User: The target is an antitoxin VbhA family protein from Actinomycetes: MTGMQLEERWPDLFEGLDEGQRDRIIEACADNWHEGWEPNREDLAFLVMRVRGQITTQEYLHRILKRAGVDAVAAHV

The starting nanobody, numbered sequentially, is: QVQLVESGGGLVQAGGSLRLSCAASGLTLSRALTGWFRQAPGKEREFVAAIFGRRDIAYADSVKGRFTISRDNSKNTQYLQMNSLKPEDTAVYYCAAFLPRAPGSDEWNNYWGQGTQVTVSS

Folding the sequences together gives this model.
């Protein structure tokens, strides 16, 4: 699924983003969900939050890992 | 069939360095969320470092500035460079990879190596 298809499917997630932010989301989706794979809405929402600066990369990855069911006790704050 | 094989563990003095390797087959690491976890005796397994895609990298606070995760895509191998090692880093270190089960799925396949022992003496 292309970035254009993602924005058409969930346009509310892309509201107020500039072209650079959109490009980063498209690039991350191509990198993270390749070979015909695609994020669901919630995974995309976390990525958009990271691109908006609302969460850090560490928080983004933690949320993805938690959704993957990784039962790891973090040694972080 | 997915296999993750760790190597590079061993005994090292505090302040020393080790580099762990995880060679993958049946799965392309650059297309997965991959990382390292560790488990010390009597403790739960804990997150150490992860990489997702080309540049989404995170570390546990306890290892920031001392450990570096990296990947060599031509060898389908990820690494954990561990510097300034402390006795509290002693653990079995596990390589892990995570992929969605299907396009758009919120379910994931989780793959784990068998682990490699790291022991840091004081």
């Amino acid at each position: 699924m292309t970035g254009m298809q993602l924005e058409e499917r969930w346009p509310d997630l892309f509201e107020g983003l500039d072209e650079g932010q959109r490009d980063r989301i498209i690039e991350a989706c191509a990198d993270n969900w390749h070979e015909g794979w695609e994020p669901n809405r919630e995974d995309l929402a976390f990525l958009v939050m990271r691109v908006r600066g609302q969460i850090t990369t560490q928080e983004y990855l933690h949320r993805i890992l938690k959704r993957a069911g990784v039962d790891a006790v973090a040694a972080h704050v | 069939q997915v296999q993750l094989v760790e190597s590079g563990g061993g005994l090292v003095q505090a302040g020393g360095s080790l580099r762990l390797s995880c060679a993958a087959s049946g799965l392309t690491l650059s297309r997965a969320l991959t990382g390292w976890f560790r488990q010390a005796p009597g403790k739960e397994r804990e997150f150490v470092a992860a990489i997702f895609g080309r540049r989404d990298i995170a570390y546990a606070d306890s290892v920031k500035g001392r450990f570096t995760i990296s990947r060599d895509n031509s060898k389908n191998t990820q690494y954990l460079q561990m510097n300034s090692l402390k006795p509290e880093d002693t653990a079995v270190y596990y390589c892990a990879a995570f992929l969605p089960r299907a396009p758009g799925s919120d379910e994931w396949n989780n793959y784990w190596g068998q682990g490699t022992q790291v022991t840091v003496s004081s």

All structures and binding changes here are computed, not measured.

Imagine a variant with F52R/Y59F/F98Y. How does its affinity compare?

Model: Predicted affinity is far lower, so the starting design remains the template for further edits. Binder F52 lies against target N32, W33 and L61, Y59 makes a backbone hydrogen bond to target Q58, and F98 covers target L65 and V70. The variant has no reliable pose; burying a charge at 52 may contribute.

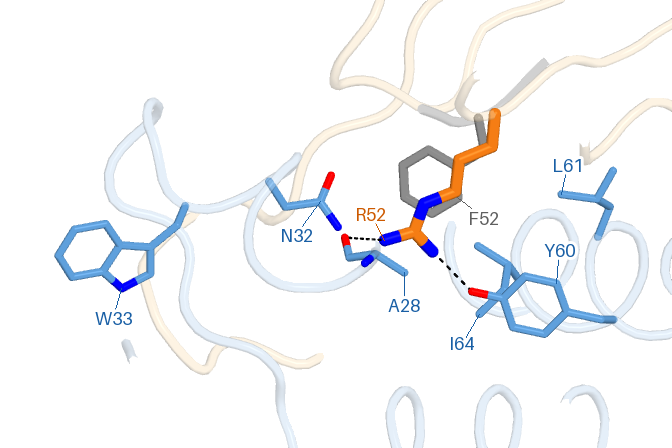
F52R near target N32, W33 and L61, with the old side chain gray, the new orange and target residues blue. The close-ups each come from a single predicted structure, whose polar contacts are dashed; the text follows the consensus of the predictions, so the two can differ.

User: Does I57K/A102Y/G104D bind better or worse than the template?

Model: Worse, by prediction. Binder D104 meets target N40 but loses glycine's backbone hydrogen bond to target E38, perhaps because this CDR3 loop needs glycine's flexibility. Position 57 stays peripheral, and 102 loses its faint contact with target W37.

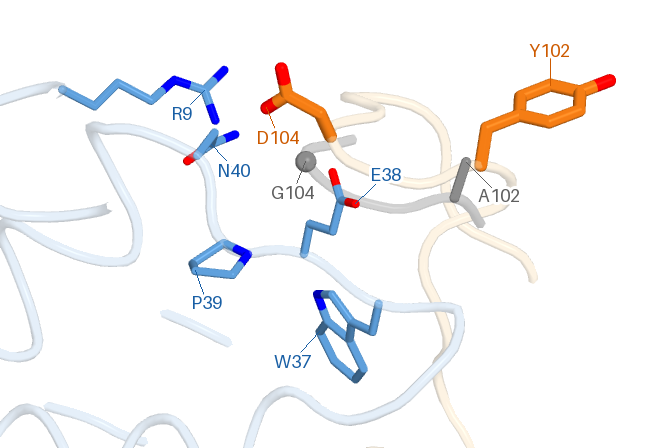
G104D and A102Y near target W37, E38 and N40.

User: True or false: R31K/A58Y outperforms the template.

Model: False, it is predicted to underperform. Binder R31 normally touches target H34, and A58 sits against target Q58 and L61. Tyrosine may be too bulky there, though no dependable pose emerges.

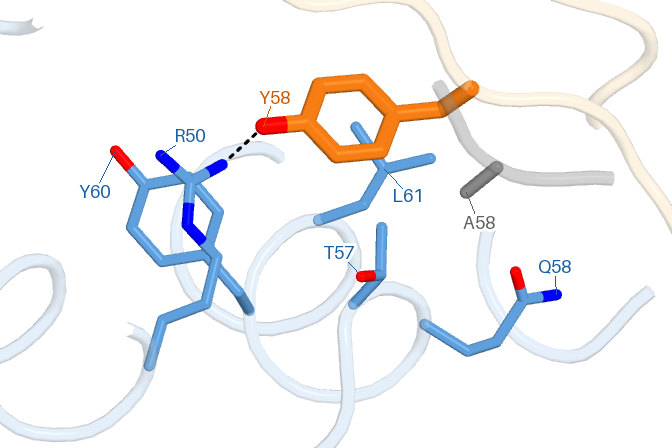
A58Y near target Q58 and L61.

User: How would you describe the impact of F52Y/Y59L/P103D?

Model: Negligible, in the predictions. Binder Y52 keeps a ring against target N32 and L61, trading W33 for Y60 and I64. L59 loses the bond to target Q58, D103 leaves target G36 and W37, and G104's backbone bond disappears. Gains elsewhere, including binder D106's backbone bond to target R67, may compensate.

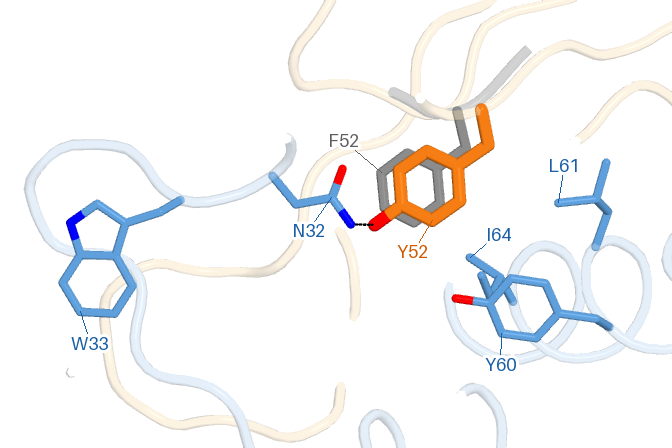
F52Y near target N32, Y60, L61 and I64.

User: Where does A32I/Y59K/S105E stand relative to the template?

Model: Level in predicted binding, with a shifted pose. Binder I32 reaches target E35, which alanine does not, while K59 loses the bond to target Q58 and E105 has no steady partner. Binder R31 gains contacts as L33 and F37 lose hydrophobic ones, possibly an even trade.

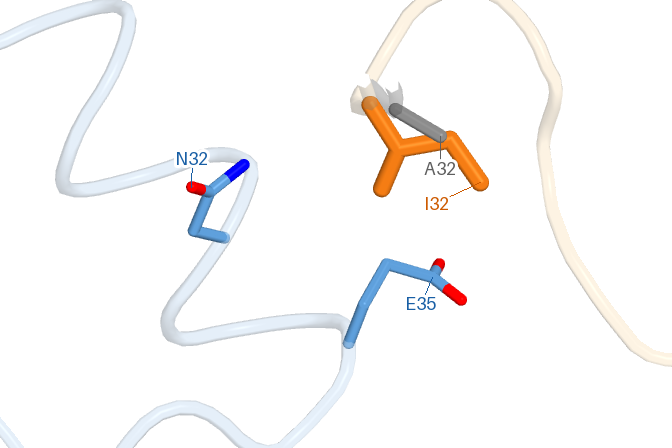
A32I near target N32 and E35, with the old binder laid onto the new pose.

User: If built, would F52T/A58Y/F98W beat the template?

Model: Probably not; it is predicted to fall far short, with no trustworthy pose. Threonine removes the binder's ring beside target W33 and L61, while the larger residues at 58 and 98 may crowd target Q58 and L65. Their effects cannot be separated.

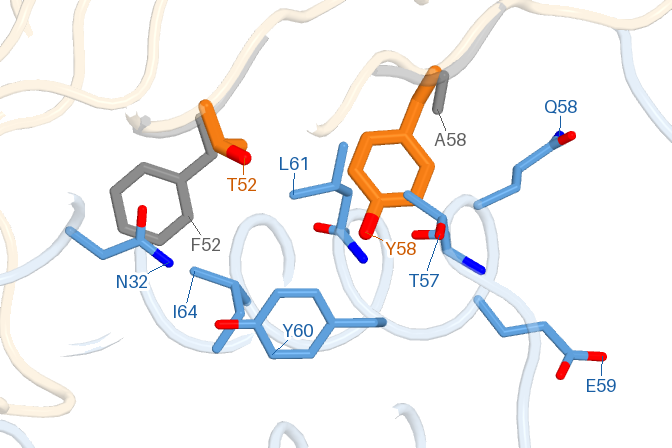
F52T and A58Y laid onto the earlier pose, near target N32, Q58 and L61.

User: Imagine the template with R31K/F52P/G53R. How does affinity compare?

Model: It is computed to be far lower, and the binding pose is uncertain. Proline removes the binder's aromatic contact at 52, and arginine replaces a glycine whose backbone bonds to target N32. Either could distort CDR2, whereas K31 at least preserves arginine's charge.

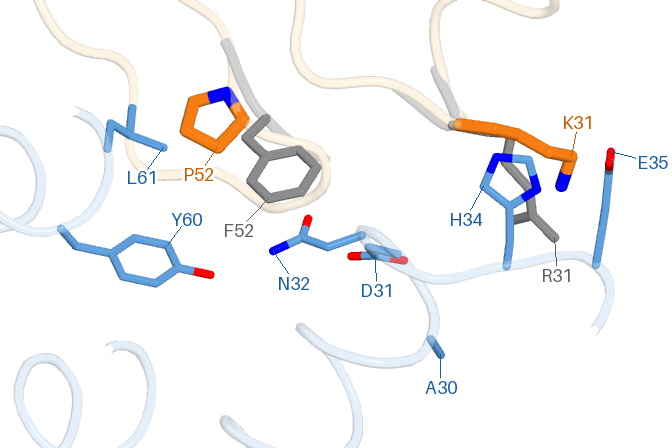
F52P and R31K laid onto the earlier pose, near target N32, H34 and L61.

User: Does F52H/G104I leave binding better or worse?

Model: Worse, as modelled. Binder H52 hydrogen-bonds to the backbone of target N32 and keeps L61 but loses W33. I104 forfeits the backbone bond to target E38 and only grazes W37, again suggesting that glycine suits this position.

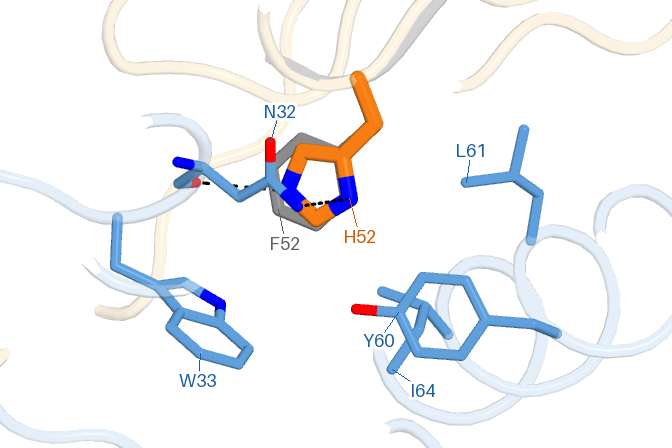
F52H near target N32, W33 and L61.

User: True or false: R31T/F52Q outperforms the template.

Model: False, a tie is predicted. Binder T31 keeps the contact with target H34. Q52 loses target W33 but retains N32 and L61 and hydrogen-bonds to Y60, so a polar contact can apparently stand in for the ring.

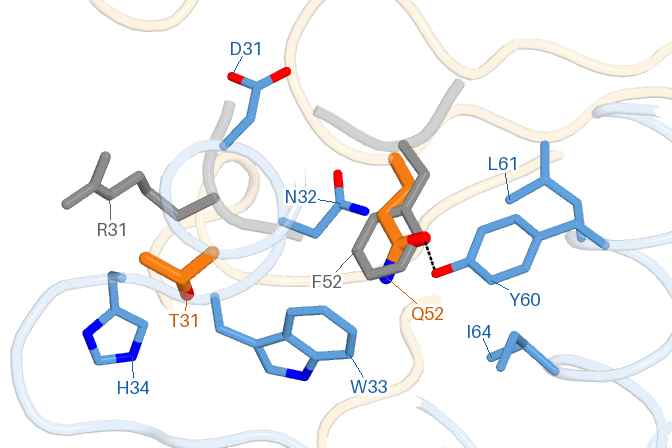
F52Q and R31T near target N32, H34 and Y60.

User: What is the impact of R31Q/L33V/G53D?

Model: Strongly negative, by prediction, and no convincing pose forms. Valine may not reach target I64 and L65 as binder L33 does. D53 would restrict the backbone and add negative charge near target D31, while Q31's effect on the contact with target H34 is unknown.

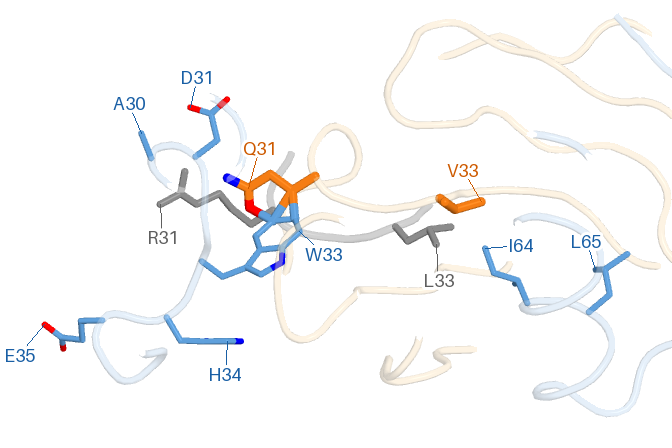
R31Q and L33V near target H34, I64 and L65.

User: Where does S30Q/D106T stand?

Model: Ahead in predicted binding, and it becomes the template. Binder D106 only brushes target N40 and R67, whereas T106 rests against both and makes a backbone hydrogen bond to R67. A neutral, branched side chain may fit more snugly here. Binder F52 also gains target I64, while Q30, like serine, hardly meets target D31.

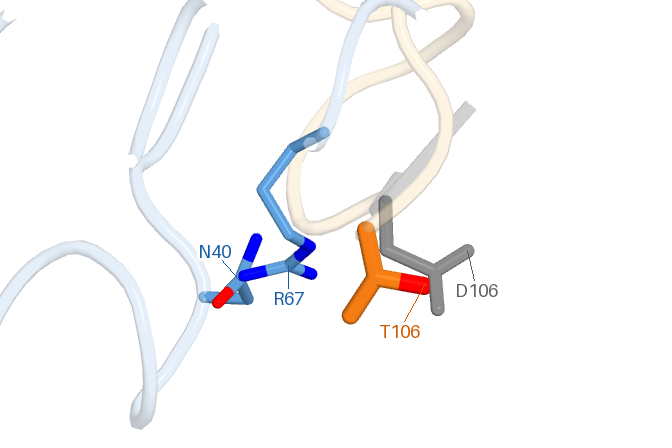
D106T near target N40 and R67.

User: If built, would R31W/F52Y/I57F beat this template?

Model: Probably not; they are predicted to be even. Binder W31 spreads beyond target H34 onto D31, N32 and W33, Y52 swaps target W33 for Y60, and position 57 remains marginal. The added aromatic surface brings no evident net benefit.

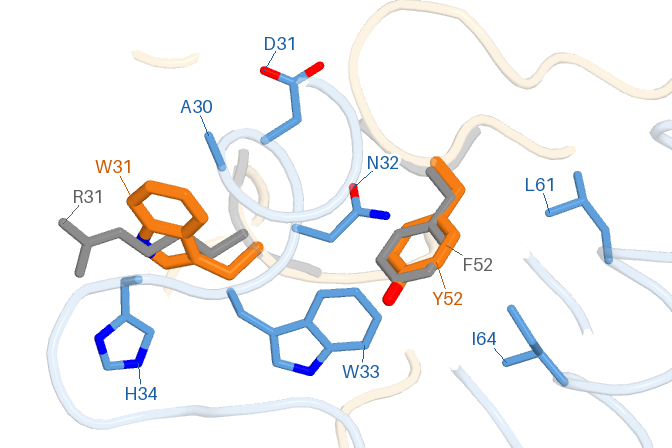
F52Y and R31W near target N32, W33, H34 and L61.

User: Imagine A102S/T106D instead. How does affinity compare?

Model: Expected affinity is lower. Restoring binder D106 loosens the contacts with target N40 and R67 and removes the backbone bond, while S102, like alanine, only skims target W37. This supports threonine's role, although neither variant changes 106 alone.

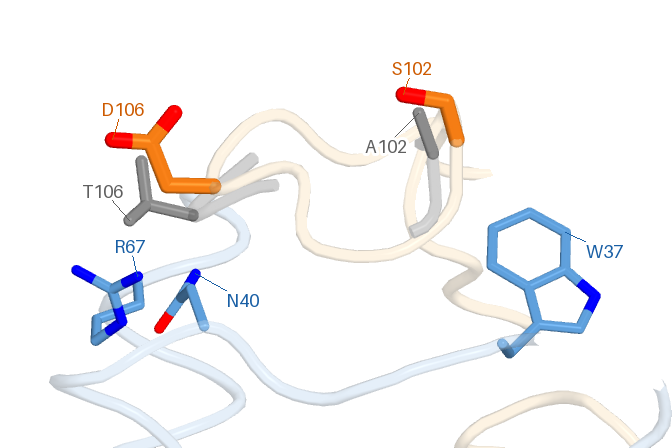
T106D and A102S near target W37, N40 and R67.

User: Is F52Q/G53T/A102V better or worse than the template?

Model: Worse, according to the predictions. Binder Q52 bonds to target Y60 and keeps L61 but loses N32, W33 and I64. T53 adds no firm contact, and V102 slips off target W37. Since Q52 is tolerated in an earlier variant, the accompanying edits may matter, perhaps by stiffening CDR2 at 53.

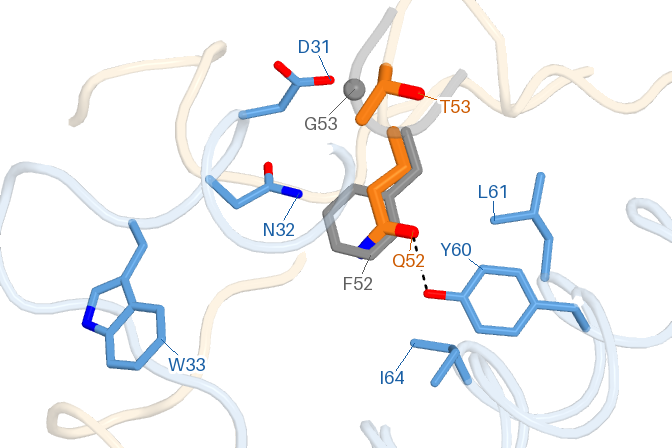
F52Q and G53T near target D31, N32, Y60 and L61.

User: True or false: R31M/R54S outperforms the template.

Model: False, they tie in computed binding. Binder S54 gives up arginine's salt bridges to target E27 and D31 but hydrogen-bonds to D31, and M31 loosens the contact with target H34. Salt bridges compete with water, which may explain why these seem replaceable.

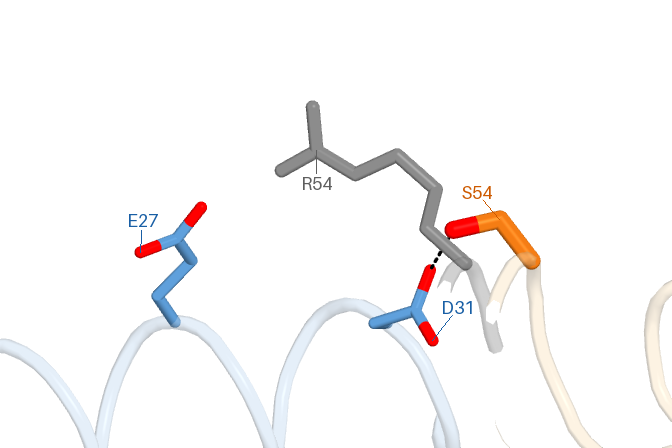
R54S near target E27 and D31.

User: How would you describe the impact of R31N/R55Y/P100E?

Model: Strongly positive in the predictions, making this the template. Binder E100 keeps proline's contact with target W37 and adds a hydrogen bond to W33, despite the like charge of nearby target D43. Position 31 moves from target H34 to W37, while binder Q30 now bonds to H34 and L99 also meets W37. Y55, like the arginine it replaces, only grazes target E27. A closer fit around the target's aromatic loop may explain the gain, but no edit is isolated.

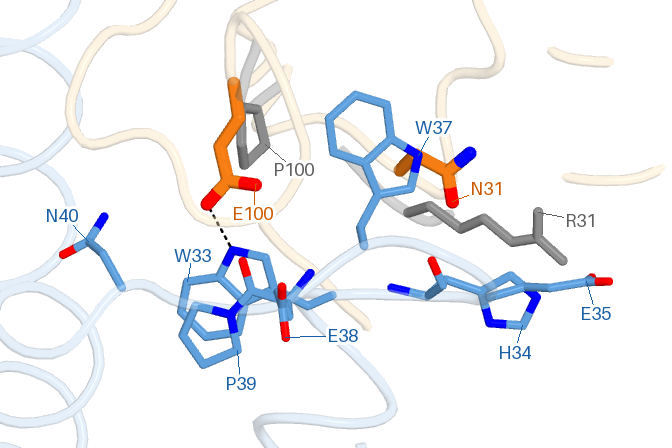
P100E and R31N near target W33, H34 and W37.

User: Which design is best overall, and what does this target want?

Model: The design carrying S30Q/R31N/R55Y/P100E/D106T, predicted to bind far better than the start: QVQLVESGGGLVQAGGSLRLSCAASGLTLQNALTGWFRQAPGKEREFVAAIFGRYDIAYADSVKGRFTISRDNSKNTQYLQMNSLKPEDTAVYYCAAFLERAPGSTEWNNYWGQGTQVTVSS

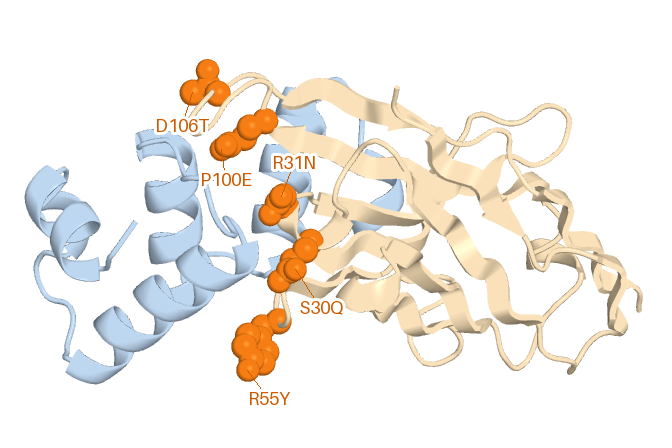
The final complex, target pale blue and binder pale orange, with side chains that differ from the start as orange spheres.

The predictions favor hydrophobic binder residues L33, F52, F98 and W108 against the target helix bearing L61, I64, L65 and A68, with tyrosine, and sometimes glutamine, tolerated at 52. They favor polar Q30, N31 and E100, as a group, around target W33, H34 and W37, and threonine at 106 against target N40 and R67. Binder D56 pairs with target R50, and R54 with target E27 and D31, though a hydrogen-bonding serine at 54 appears sufficient.

They disfavor replacing binder G53 or G104, putting tyrosine at 58, enlarging F98 or shortening L33, with each caution inferred from variants carrying several edits.